# Refining a minibinder against UPF0102 protein CUN50_04320

The target is UPF0102 protein CUN50_04320 from Chloroflexota.

Target sequence: MPDKPNRRKQGAQGELRAEQALQRAGYRIVARNWRCSEGEIDLIAYHEGEYVFVEVRGCSVGVPAALESLSKRKIAHLQSVAQAYLHSLQQDDVPFRFDLVAIDYQSGAIEIVRDALAW

Starting binder sequence: MSEEEKLKILYILLLLYHKVNDKMREIIRELRARGDEEALREALKISGRIKKAFQKIMAKVAGDDDDDALRLRKRAVLLGWEYAKRRRRQ

Every structure here is computed, and every outcome comes from comparing predicted interfaces rather than from measurement.

## Round 1: N21A and W81H

Pairing N21A with W81H seems to enhance predicted affinity. On binder helix 3, His81 keeps tryptophan's packing against target Val63 and Val113 and adds a hydrogen bond to target Glu111, which also gains a salt bridge from binder Lys85. Histidine plausibly suits this partly charged patch. On helix 1, Ala21 gives up only a glancing contact. Neither swap is isolated, and both enter the template, the best design so far.

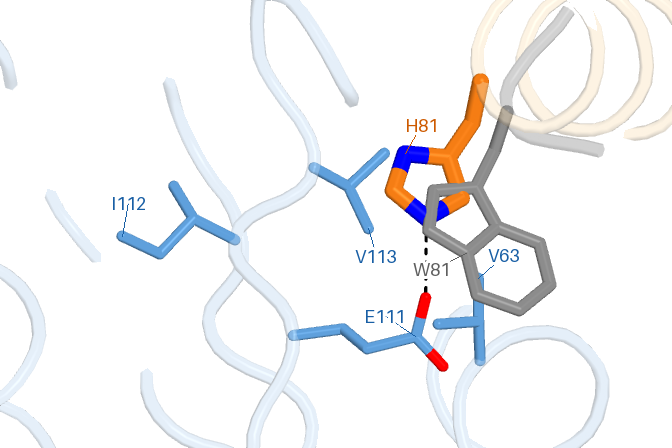
W81H beside target Val63, Glu111 and Val113, with the old side chain gray, the new one orange and target residues blue. Each close-up shows one of several predicted models, with close polar atoms joined by dashes; a bond that most other predictions lack is treated as absent in the text.

## Round 2: Y17F and L70I

Should Y17F and L70I be made, recognition of the target is predicted to deteriorate. Without its hydroxyl, binder residue 17 on helix 1 leaves target Trp119. On helix 3, isoleucine retains target Lys72 but loses Ile75, perhaps because it branches closer to the backbone than leucine. The template stands.

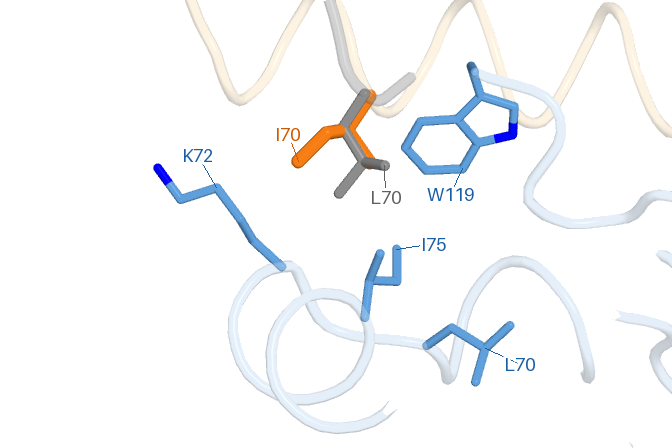
L70I near target Lys72 and Ile75.

## Round 3: R25Y and R73K

Following R25Y and R73K, the binder is predicted to bind more strongly. On helix 1, Arg25 forms salt bridges with target Glu48 and Glu50 but lies near the target's positive Arg97 and Arg114. Neutral tyrosine rests against both glutamates and hydrogen-bonds to Glu50 and Arg97, probably relieving repulsion. On helix 3, Lys73 preserves arginine's contacts with target Trp119. Both swaps join the template.

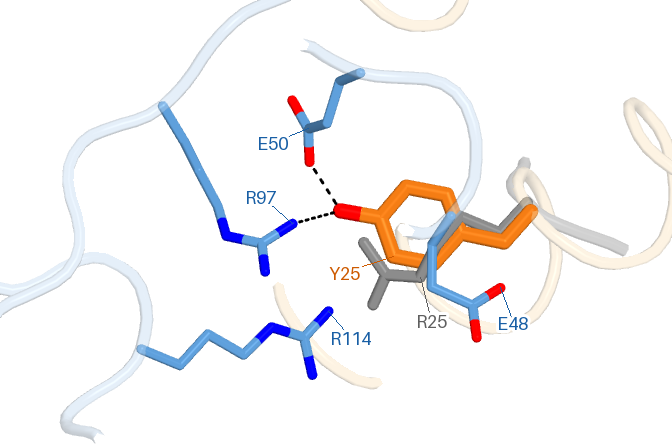
R25Y among target Glu48, Glu50, Arg97 and Arg114.

## Round 4: L44M and F54Y

When L44M and F54Y are applied, modelled contact with the target should weaken. Both lie on binder helix 2. Flexible methionine loses leucine's hydrophobic contact with target Pro95, while tyrosine loses phenylalanine's faint touch on target Trp119. Neither is kept.

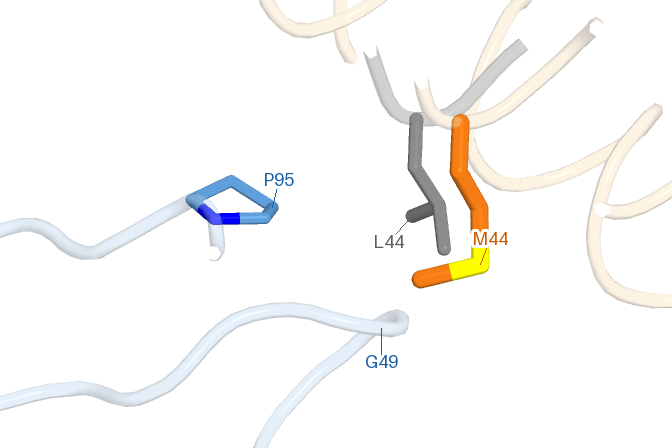
L44M beside target Gly49 and Pro95.

## Round 5: H18Y and D22N

According to the prediction, H18Y and D22N make the binder worse at holding the target. On helix 1, Tyr18 trades histidine's hydrogen bond to target Asp115 for one to the backbone of target Arg114. Uncharged Asn22 cannot maintain the binder's salt bridge to that arginine. The template is unchanged.

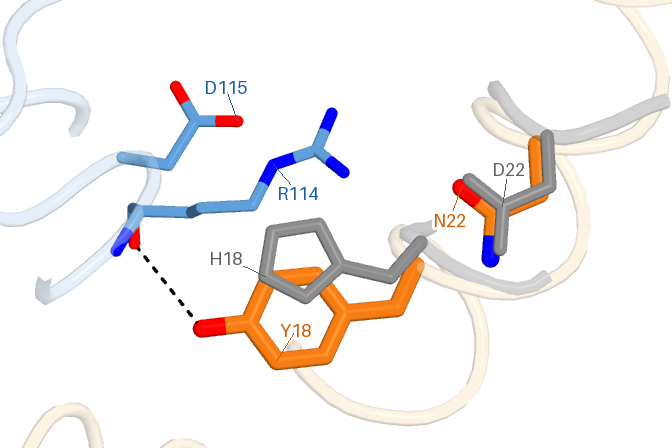
H18Y and D22N facing target Arg114 and Asp115.

## Round 6: L14I and V77W

What L14I and V77W produce is weaker predicted binding. On helix 1, Ile14 loses leucine's contact with target Trp119. On helix 3, bulky Trp77 reaches that residue but abandons valine's contact with target Leu67. Binder His18 also loses its hydrogen bond, suggesting that the disturbance spreads. Both swaps are dropped.

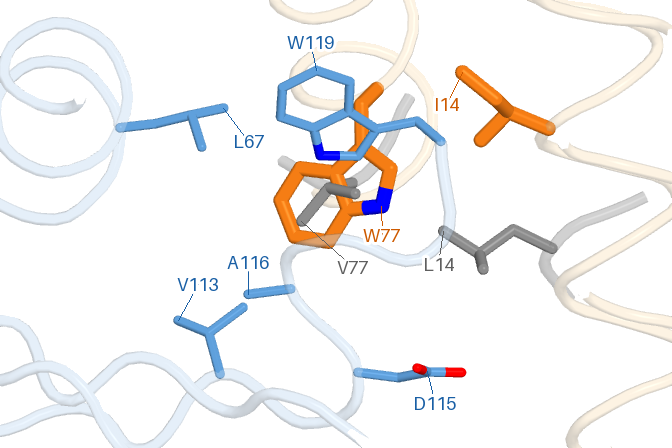
V77W and L14I around target Leu67, Ala116 and Trp119.

## Round 7: Y25R and V77T

Combining Y25R with V77T seems to leave predicted affinity about intact. Binder Arg25 forms salt bridges with target Glu50 and Asp115 but again approaches the target's arginines. Binder Thr77, shaped like valine, keeps its packing and adds a hydrogen bond to target Trp119. Gains and losses may cancel, and the template stays.

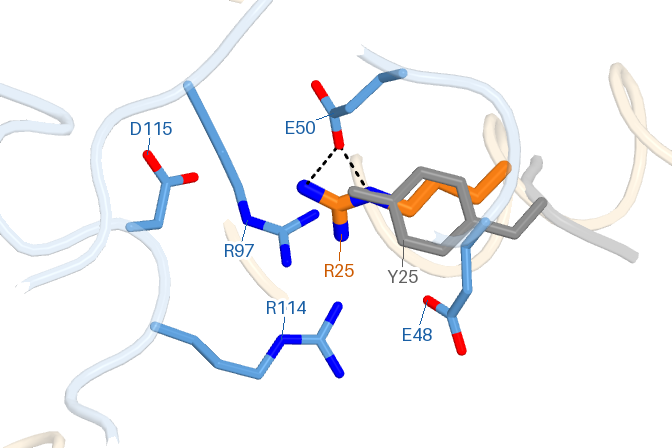
Y25R among target Glu50, Arg97, Arg114 and Asp115.

## Round 8: A21V and K74Y

Should A21V and K74Y be made, predicted recognition will deteriorate. On binder helix 3, Lys74 hydrogen-bonds to the backbone at target Leu67 and Leu70, whereas tyrosine keeps only the latter bond. Binder residue 21 merely grazes target Arg114 either way. The pair is discarded.

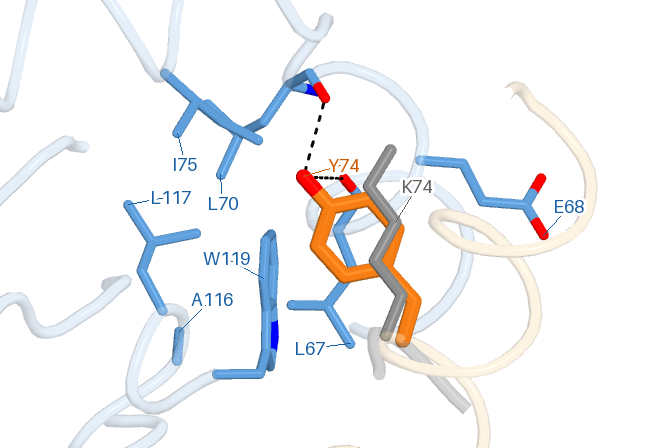
K74Y beside target Leu67, Glu68 and Leu70.

## Round 9: K51M and K74A

Following K51M and K74A, the binder is expected to bind far more weakly. It cannot be placed reliably on the target, so the new contacts are unknown. In the template, Lys51 on helix 2 bonds to the backbone of target Phe96, pairs with target Asp115 and leans on target Trp119. Removing both lysines probably releases polar anchors on separate helices, and the template keeps them.

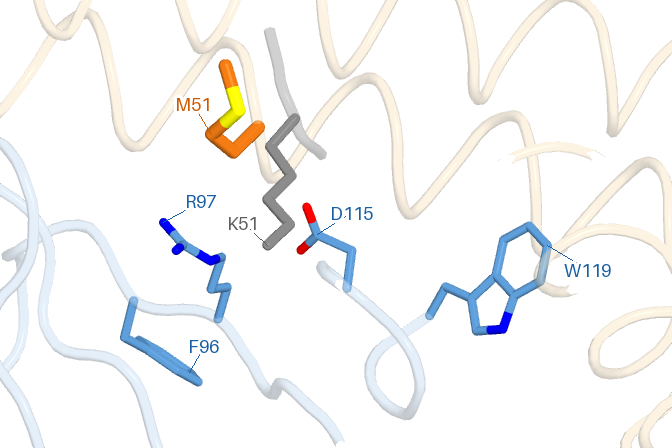
The K51M site with target Phe96, Asp115 and Trp119.

## Round 10: L44M and K74W

When L44M and K74W are applied, predicted binding should weaken. Binder residue 44 shifts from target Pro95 to Val94. Binder Trp74 spreads over a broad, largely hydrophobic patch but loses the backbone bond to target Leu70, while binder Leu14 and Tyr17 leave target Trp119. Extra packing apparently fails to compensate, and the template stands.

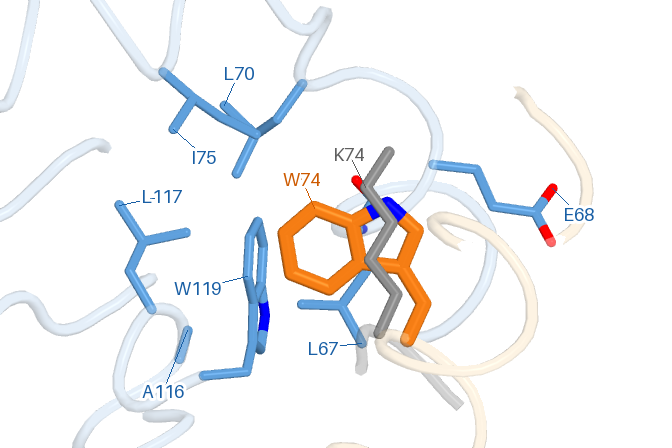
K74W against target Leu67, Leu70, Ile75, Leu117 and Trp119.

## Round 11: H18D and K74Y

According to the prediction, H18D and K74Y leave the binder worse at holding the target. Binder Asp18 loses histidine's contacts, possibly repelled by target Asp115. Binder Tyr74 again lacks the backbone bond to target Leu67, despite reaching target Leu117 and Trp119. Neither swap carries forward.

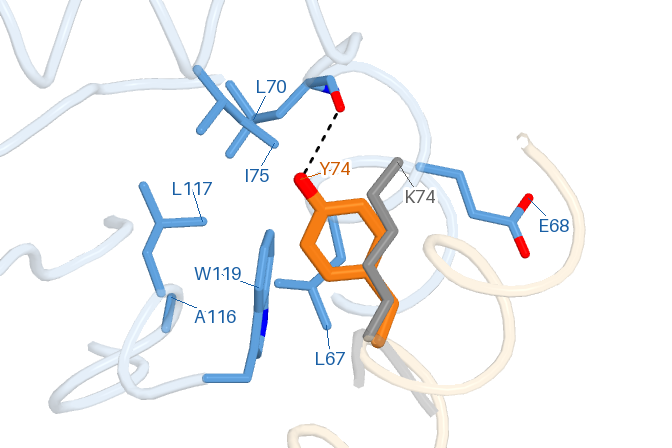
K74Y near target Leu67, Leu117 and Trp119.

## Round 12: H18Y and V77T

What H18Y and V77T produce is weaker computed binding. Binder Tyr18 only skims target Arg114 and Asp115, losing histidine's hydrogen bond, while binder Thr77 repeats its contacts from round 7. Since threonine appears tolerated there, H18Y is the likelier cause. The template remains.

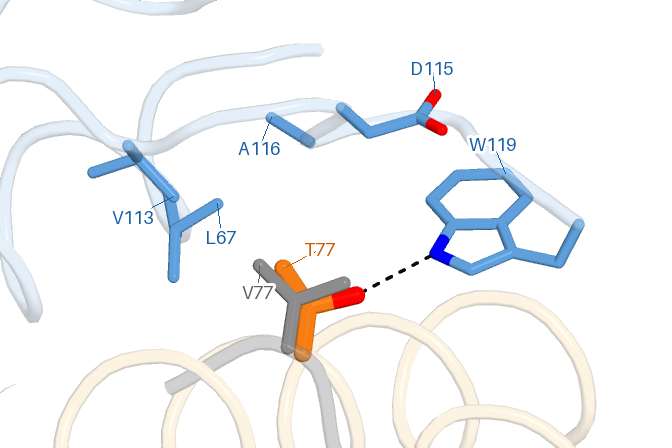
V77T beside target Leu67, Ala116 and Trp119.

## Round 13: L14N and Y25F

Together, L14N and Y25F seem to diminish predicted affinity greatly. The binder's polar Asn14 loses leucine's hold on target Trp119. Binder Phe25 still meets target Glu48 but lacks the hydroxyl for bonding to target Glu50 and Arg97. Either loss could matter, and both swaps are rejected.

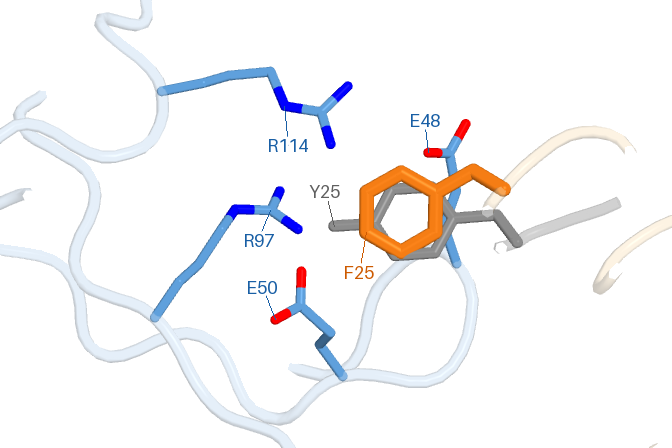
Y25F facing target Glu48, Glu50 and Arg97.

## Round 14: K51L and K73S

Should K51L and K73S be made, recognition is expected to deteriorate sharply. Binder Leu51 has no amine for lysine's polar contacts and only brushes target Glu50. Binder Ser73 still touches target Trp119 but seems too short to bond to its backbone. The template retains both lysines.

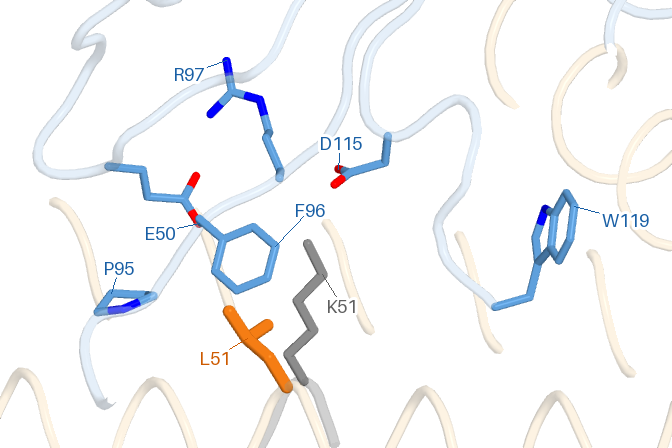
K51L near target Glu50, Phe96 and Asp115.

## Round 15: D67Y and H81I

Following D67Y and H81I, the modelled binder binds much more weakly. On helix 3, Tyr67 forfeits aspartate's salt bridge to target Lys72, although binder Asp66 takes it over. Binder Ile81 keeps target Val113 but loses both packing with target Val63 and the hydrogen bond to target Glu111. The template stays.

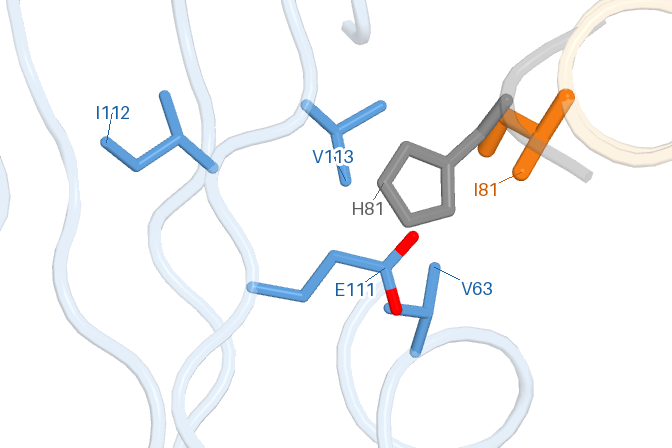
H81I beside target Val63, Glu111 and Val113.

## Round 16: K74V and H81N

When K74V and H81N are applied, computed binding should weaken greatly. The binder sits differently on the target: its Val74 meets target Trp119 without lysine's backbone bonds, and its Asn81 finds no lasting partner. The original pair may therefore help orient helix 3, and it remains in the template.

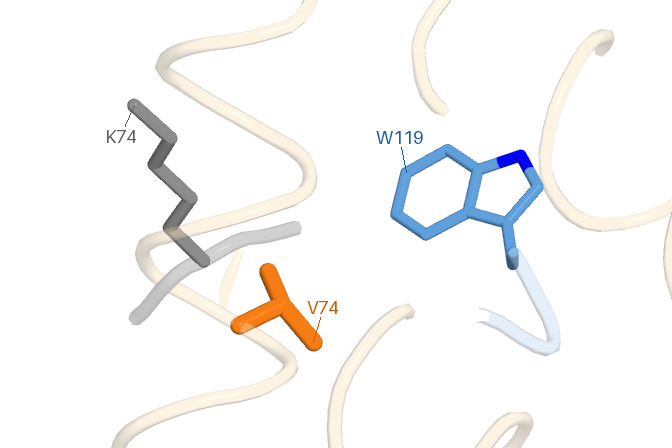
K74V near target Trp119, with the old binder superimposed on the new pose.

## Round 17: R32H and K51E

According to the prediction, R32H and K51E make the binder far worse at holding the target. On helix 1, His32 loses only marginal contacts. Binder Glu51 keeps a backbone bond to target Phe96 but loses the salt bridge to target Asp115 and sits near target Glu50, making charge repulsion a likely contributor. Neither swap is adopted.

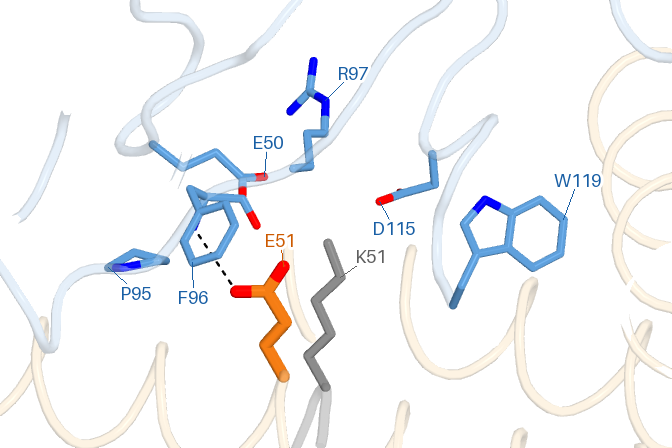
K51E among target Glu50, Phe96 and Asp115.

## Round 18: L44V and K51R

What L44V and K51R produce is weaker predicted binding. Binder Val44 retains target Pro95. Binder Arg51 pairs with target Glu50 and Asp115, yet loses lysine's contacts with target Phe96 and Trp119, suggesting that shape matters alongside charge. The template is unchanged.

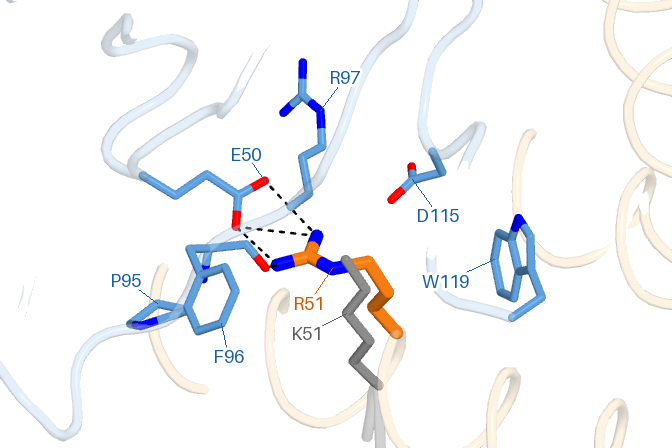
K51R beside target Glu50, Arg97 and Asp115.

## The resulting design

The best design is the template from round 3, carrying N21A, R25Y, R73K and W81H. It is predicted to bind far better than the starting binder, with a confidently modelled interface.

Final sequence: MSEEEKLKILYILLLLYHKVADKMYEIIRELRARGDEEALREALKISGRIKKAFQKIMAKVAGDDDDDALRLKKRAVLLGHEYAKRRRRQ

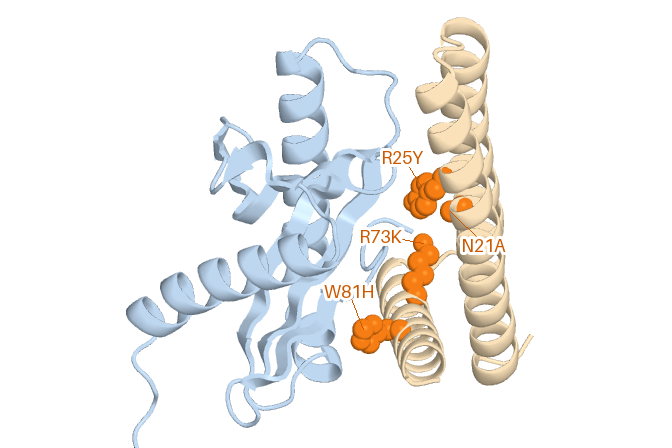
The final complex, with the target pale blue, the binder pale orange and side chains changed from the start as orange spheres.

## What this target wants

Because the swaps come in pairs, individual preferences are inferences. The predictions favor surrounding target Trp119 with binder Leu14, Tyr17, Gln55 and Met58, and placing modest hydrophobic side chains at binder positions 44, 70, 77 and 78, with threonine apparently tolerated at 77.

They also favor lysines at binder positions 51, 73 and 74, which reach the target backbone, and hydrogen-bonding rings facing charged patches: binder His18, Tyr25 and His81. Binder Asp22, Arg29, Asp67 and Lys85 add salt bridges.

The predictions argue against acidic side chains at binder positions 18 and 51, bulky aromatics at 74 and 77, and purely hydrophobic replacements that sacrifice hydrogen bonds at 25, 51, 74 or 81.